# Reading a nanobody's interface with an HPt domain

The target is an HPt domain-containing protein from Alphaproteobacteria, possibly just one domain of it: MISWRCREDSMMLELQDLVQRLEATGRQILETPTQLDLHRDLLQLIHQISVLARAPDLPLFLRSGAKDIETSAVRVARTLEAPASPDLAEIVREMQASLEALRSAIERGRA

The starting binder is a nanobody, numbered sequentially along its chain: EVQLVESGGGVVQPGGSLRLSCAASGSISSVDIMAWYRQAPGKQRELVALILKSGDINSADSVKGRFTISRVNAKDTVYLQMNSLRPEDTALYYCYMFMLGDDGVAEYWGQGTLVTVSS

The site is mostly helical. The nanobody's CDR2 meets target Arg40 and Gln44, while CDR1 and the framework gather around target His47. CDR3 spans the target's hydrophobic Leu43, Ile46, Val51 and Val74 and reaches its charged Arg54, Glu70 and Arg78.

All structures and binding outcomes here are computer predictions, not measurements. Each variant carries changes to the nanobody and is compared with the template, the best design so far.

## 1. Positions 56 and 105

In CDR2, Asp56 forms a salt bridge with target Arg40, and in CDR3, Val105 rests against target Glu70. What happens with p.Asp56Gln and p.Val105Pro?

The modelled interaction gets much weaker, with no reliable pose. Glutamine removes a charge and proline constrains the backbone, so either could be responsible.

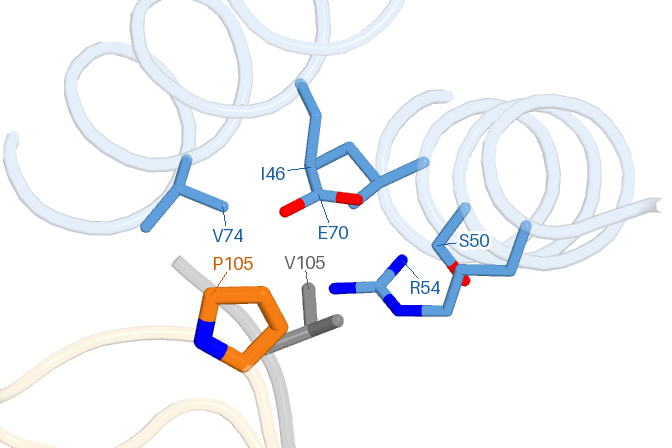
The p.Val105Pro change, overlaid on the earlier pose near target Ser50, Arg54 and Glu70, with the old side chain gray, the new one orange and target residues blue. These views use one predicted model apiece and draw its polar contacts as dashes; the text follows the consensus of the predictions, so the two can differ.

## 2. Positions 50, 101 and 104

Leu50 in CDR2 grazes target Gln44 and His47. In CDR3, the Gly101 backbone hydrogen-bonds to target Arg78, and Gly104 brushes target Glu70 and Val74. How do p.Leu50Phe, p.Gly101Leu and p.Gly104Asp fare?

They weaken the modelled interaction sharply, leaving the nanobody's placement uncertain. Crowding at 50, lost loop flexibility and an acid near target Glu70 are all possible causes.

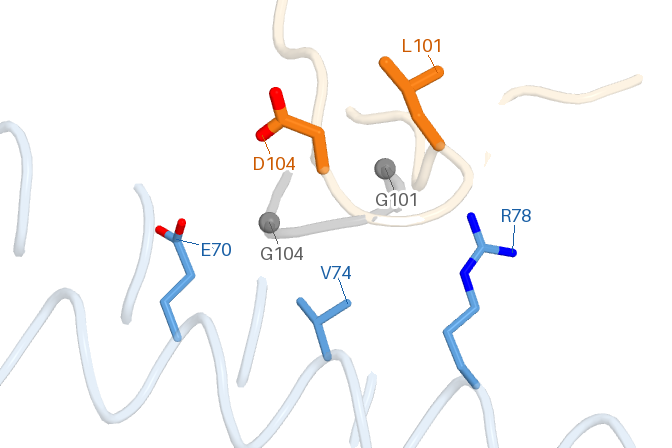
The p.Gly104Asp and p.Gly101Leu changes, overlaid on the earlier pose beside target Glu70, Val74 and Arg78.

## 3. Positions 56 and 105 again

Return to Asp56, paired with target Arg40, and Val105, against target Glu70. What if p.Asp56Asn accompanies p.Val105Pro?

Again the modelled interaction is far weaker, without a dependable pose. Asparagine preserves aspartate's size, but both variants lose the charge and add proline, so those effects remain entangled.

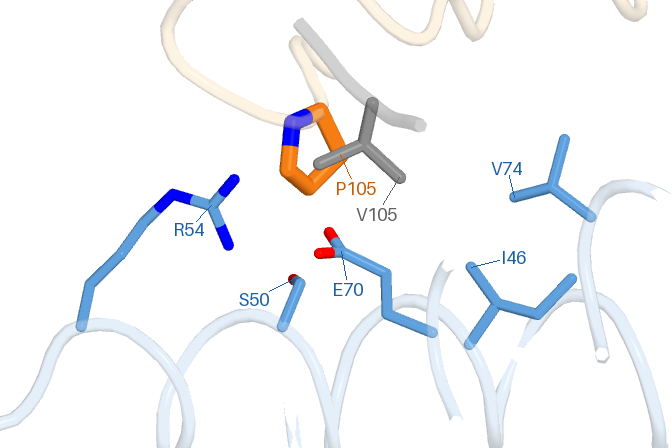
The p.Val105Pro change near target Ser50, Arg54 and Glu70.

## 4. Positions 96 and 98

Two CDR3 aromatics lie against target His47, with Tyr96 also touching target Val51 and Phe98 target Ile46. What do p.Tyr96Asn and p.Phe98Trp do?

The modelled interaction gets stronger, and this variant becomes the template. Asn96 hydrogen-bonds to target His47, while Trp98 covers target Leu43, Ile46 and His47 and hydrogen-bonds to target Ser50. Tryptophan's broader ring and NH donor plausibly suit this partly polar patch, though neither change is tested alone.

Nearby, the nanobody's Ile33 shifts from target Leu43 to Gln44. Its Tyr37 loses a hydrogen bond to target His47, and its Leu47 loses packing there.

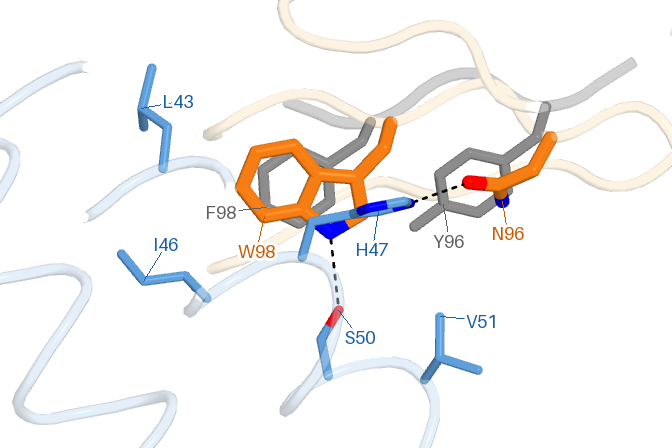
The p.Phe98Trp and p.Tyr96Asn changes beside target Leu43, Ile46, His47 and Ser50.

## 5. Positions 33 and 102

Ile33 in CDR1 now leans on target Gln44 and His47, while Asp102 in CDR3 only skims target Arg78. Where do p.Ile33Val and p.Asp102Asn lead?

They lead to a much weaker modelled interaction and no trustworthy pose. Losing a methyl group may loosen packing, and losing the acid may reduce attraction to the arginine.

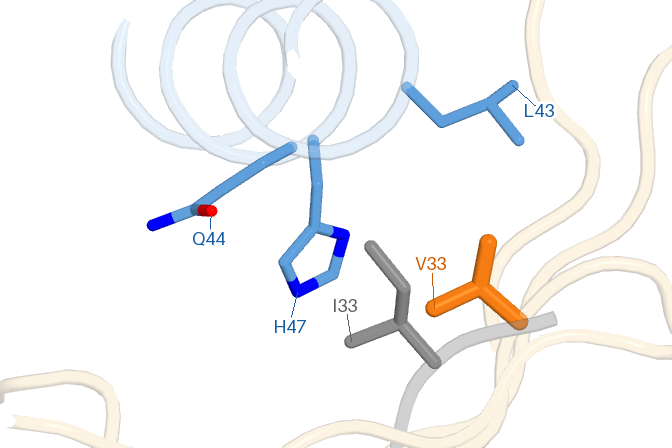
The p.Ile33Val change beside target Leu43, Gln44 and His47.

## 6. Positions 33 and 98

Ile33 and Trp98 both contact target His47, and Trp98 also reaches target Leu43, Ile46 and Ser50. What follows from p.Ile33Asp with p.Trp98Ser?

The modelled interaction weakens greatly, and no convincing pose emerges. Small polar residues probably cannot replace the nonpolar surface these two lay against the helix.

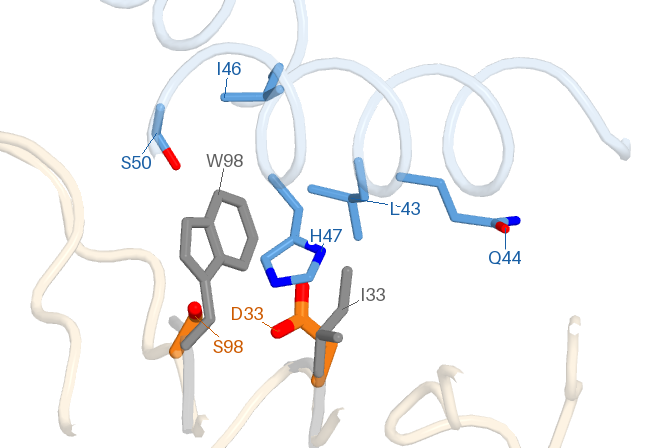
The p.Ile33Asp and p.Trp98Ser changes, overlaid on the earlier pose near target Leu43, His47 and Ser50.

## 7. Positions 98 and 101

Trp98 combines packing with a hydrogen bond to target Ser50, and Gly101 bonds to target Arg78 through its backbone. What about p.Trp98Leu with p.Gly101Asp?

The result is a far weaker modelled interaction, with the docking unresolved. Leucine lacks tryptophan's breadth and donor, although aspartate might also disturb the loop.

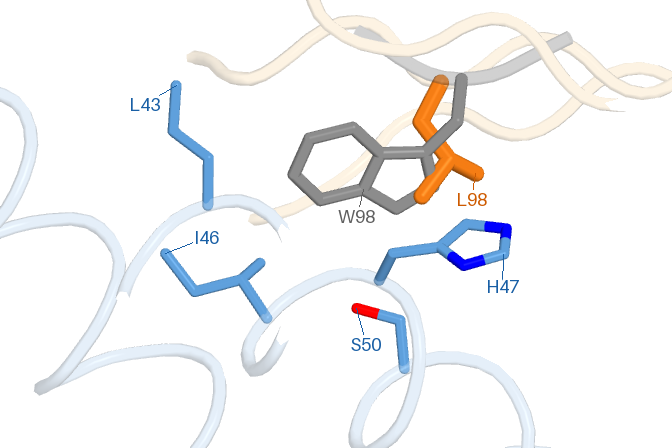
The p.Trp98Leu change beside target Leu43, Ile46, His47 and Ser50.

## 8. Positions 52 and 96

Leu52 in CDR2 lies across target Arg40 and Gln44, and Asn96 hydrogen-bonds to target His47. How does the interface respond to p.Leu52Thr and p.Asn96Leu?

The modelled interaction is essentially unchanged, so the template stays. Thr52 retains only target Gln44, and Leu96 just grazes target His47 and Val51. Two regained hydrogen bonds may compensate: nanobody Tyr37 to target His47, and the nanobody's Leu100 backbone to target Arg78.

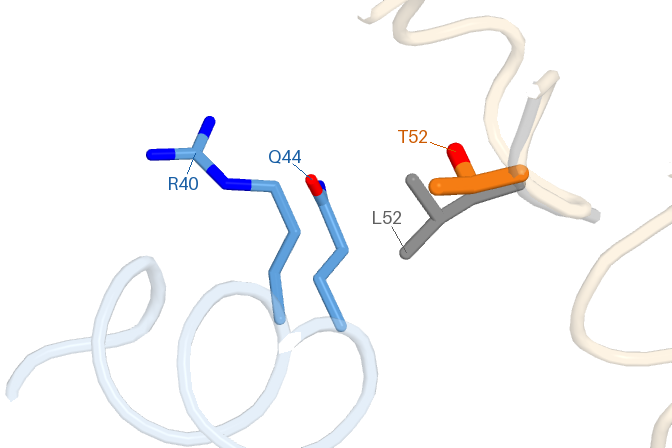
The p.Leu52Thr change beside target Arg40 and Gln44.

## 9. Positions 33 and 96

Ile33 sits against target Gln44 and His47, and Asn96 bonds to the same histidine. What is the effect of p.Ile33Tyr and p.Asn96Ser?

The modelled interaction becomes much weaker, with no credible pose. Since position 96 has just given up its hydrogen bond without a net cost, suspicion falls more on tyrosine's bulk at 33.

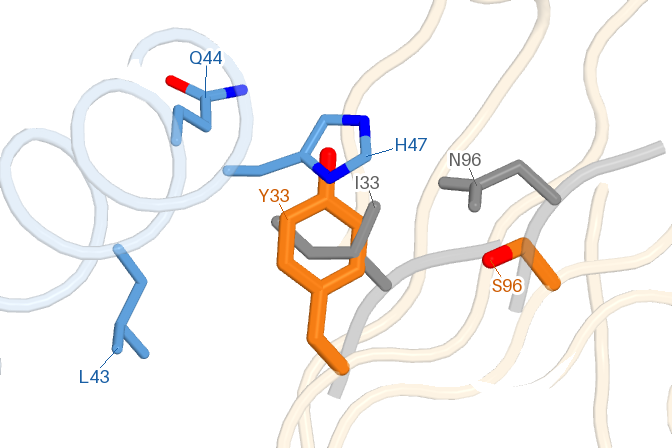
The p.Ile33Tyr and p.Asn96Ser changes near target Leu43, Gln44 and His47.

## 10. Positions 50 and 52

Leu50 and Leu52 both touch target Gln44, with Leu52 extending to target Arg40. What comes of p.Leu50Phe and p.Leu52Phe?

A large weakening of the modelled interaction follows, and the pose is uncertain. Neighbouring rings may crowd each other. Phe50 has now appeared in two such variants, making it a suspect.

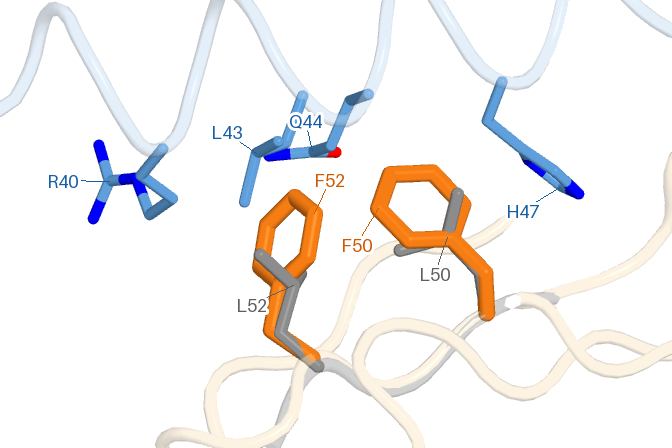
The p.Leu52Phe and p.Leu50Phe changes, overlaid on the earlier pose near target Arg40, Gln44 and His47.

## 11. Positions 52, 101 and 104

Leu52 covers target Arg40 and Gln44, Gly101 bonds to target Arg78, and Gly104 brushes target Val74. How do p.Leu52Ala, p.Gly101Ala and p.Gly104Glu play out?

The modelled interaction gets weaker. Neither Ala52 nor Glu104 holds a steady contact, and Ala101 only skims target Arg78. The lost packing and hydrogen bond probably outweigh the added packing of nanobody Glu107 against target Arg54.

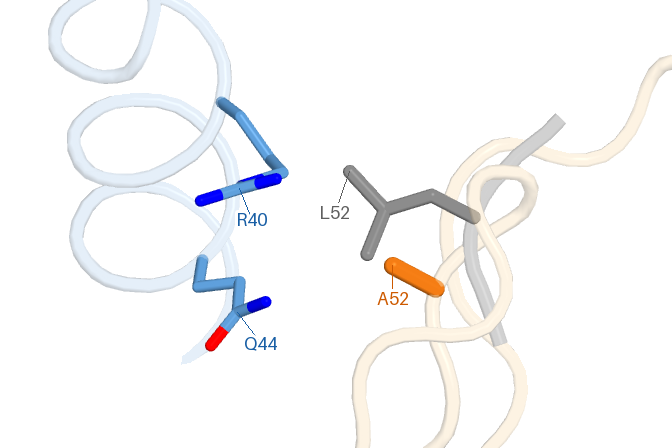
The p.Leu52Ala change beside target Arg40 and Gln44.

## 12. Positions 100 and 104

In CDR3, Leu100 nestles against target Leu43 and Val74, and Gly104 lightly touches that valine. What do p.Leu100Phe and p.Gly104Arg bring?

They make the modelled interaction far weaker, with no settled pose. The ring may fit poorly where leucine sat, or arginine may be unwelcome between the target's own Arg54 and Arg78.

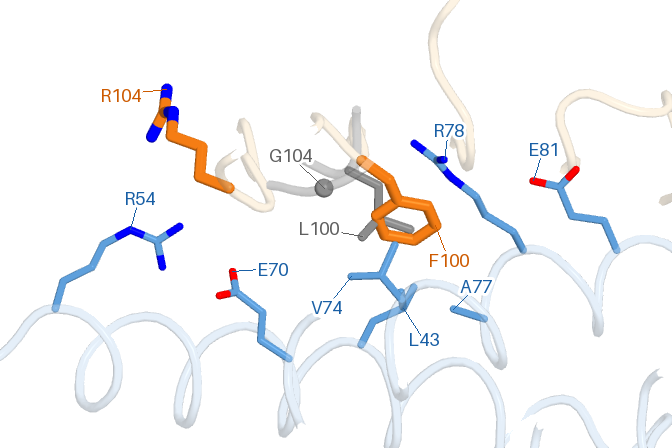
The p.Leu100Phe and p.Gly104Arg changes near target Leu43, Arg54, Val74 and Arg78.

## 13. Positions 52 and 107

Leu52 rests on target Arg40 and Gln44, while Glu107 in CDR3 forms a salt bridge with target Arg54. What happens with p.Leu52Phe and p.Glu107Tyr?

This pair strengthens the modelled interaction and gives a new template. Phe52 keeps both contacts, Tyr107 lies against target Arg54 and hydrogen-bonds to it, and nanobody Ile33 moves from target Gln44 back to Leu43.

Aromatic faces often suit arginine, which could help at either position. Phe52 is evidently acceptable beside Leu50, adding to the suspicion of Phe50.

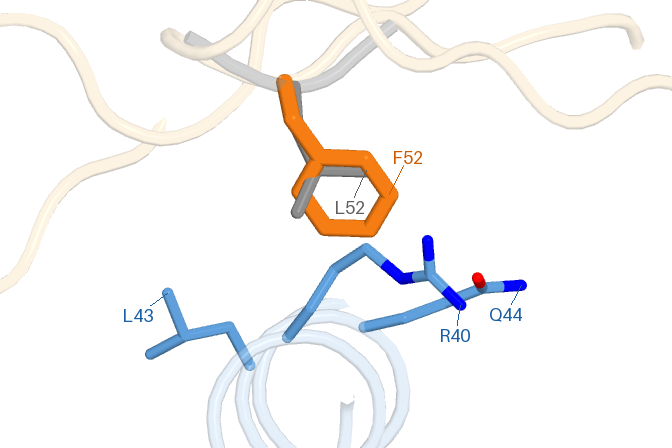
The p.Leu52Phe change beside target Arg40, Leu43 and Gln44.

## 14. Positions 34, 96 and 101

Met34 in CDR1 has no steady target contact, Asn96 hydrogen-bonds to target His47, and Gly101 bonds to target Arg78. What results from p.Met34Val, p.Asn96Leu and p.Gly101Leu?

The modelled interaction grows stronger, and all three changes enter the template. Val34 stays off the interface, Leu96 packs against target His47, and Leu101 preserves the backbone bond. The nanobody's Asp102 gains a salt bridge with target Arg78, and its Leu47 reaches target Gln48.

A subtly repositioned CDR3 might explain the gain, but no single change can claim it. Leu101 also appeared in variant 2, so its company seems to matter.

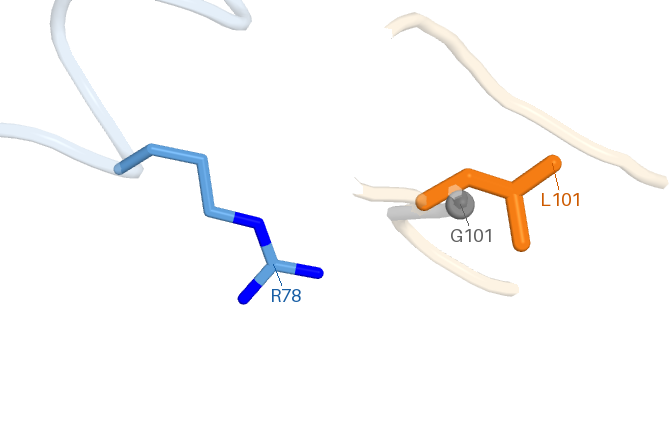
The p.Gly101Leu change beside target Arg78.

## 15. Positions 33 and 107

Ile33 contacts target Leu43 and His47, and Tyr107 lies against target Arg54. How do p.Ile33Phe and p.Tyr107His compare?

Here the modelled interaction is much weaker. Phe33 keeps only target His47, and His107 trades target Arg54 for a hydrogen bond to Ser50. Three framework contacts vanish: nanobody Tyr37 with target Val51, nanobody Gln44 with target Met11, and nanobody Leu47 with target Gln48. Such scattered losses suggest that the whole binder shifts, perhaps because of bulk at 33.

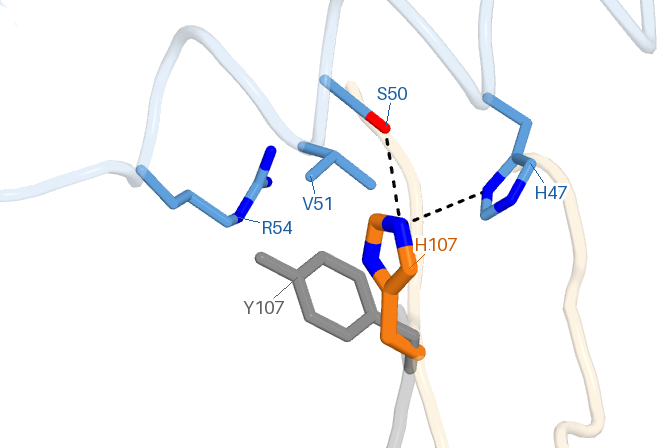
The p.Tyr107His change near target Ser50, Val51 and Arg54.

## 16. Positions 56 and 104

Asp56 pairs with target Arg40, and Gly104 grazes target Val74. What do p.Asp56Glu and p.Gly104Ser do?

The modelled interaction holds about level, and the template is retained. Glu56 keeps the salt bridge but approaches the like charge of target Asp37. Ser104 still only brushes target Val74, while nanobody Asp102 loses its bridge to target Arg78. Both substitutions appear tolerable, without a net benefit.

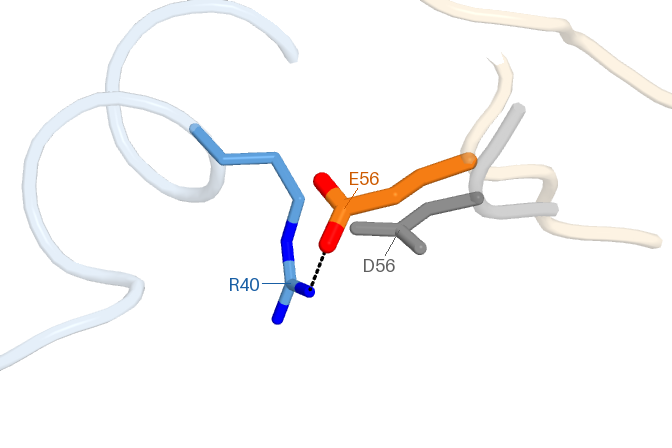
The p.Asp56Glu change beside target Arg40.

## What the target asks of a binder

The best design overall is variant 14: EVQLVESGGGVVQPGGSLRLSCAASGSISSVDIVAWYRQAPGKQRELVALIFKSGDINSADSVKGRFTISRVNAKDTVYLQMNSLRPEDTALYYCLMWMLLDDGVAYYWGQGTLVTVSS

It carries p.Met34Val, p.Leu52Phe, p.Tyr96Leu, p.Phe98Trp, p.Gly101Leu and p.Glu107Tyr. Its modelled interaction is far stronger than the starting design's, and its interface is predicted with confidence.

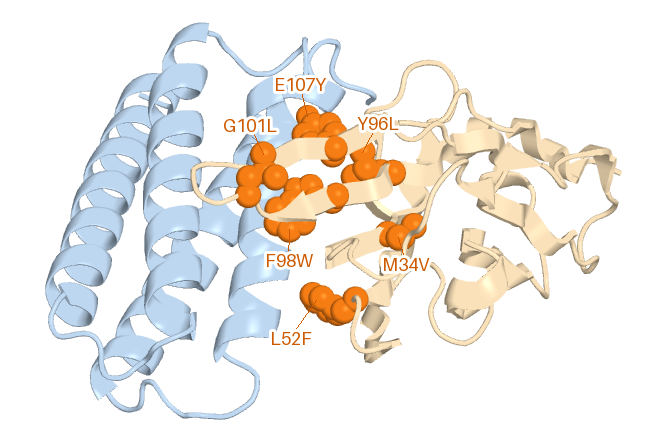
The final complex, with the target pale blue, the binder pale orange and side chains that differ from the start as orange spheres.

The predictions favor nonpolar cover over target Leu43, Ile46, His47 and Val74, supplied by the nanobody's Ile33, Leu96, Trp98 and Leu100. Trp98 adds a hydrogen bond to target Ser50. From the framework, Tyr37 bonds to target His47 and joins Trp109 against target Val51. In CDR2, Leu50 packs against target Gln44, and Asn58 hydrogen-bonds to it.

Around this core, they favor a partner for each of three target arginines. Arg40 takes the binder's Phe52 and an acid at 56, Arg54 takes its Tyr107, and Arg78 takes its backbone at 100 and 101 along with Asp102.

They disfavor replacing the binder's Ile33, shrinking Trp98, placing phenylalanine at 50 or 100, putting a charge at 104, and combining Pro105 with a neutral residue at 56. Because every variant carries several changes, these are patterns to test one position at a time.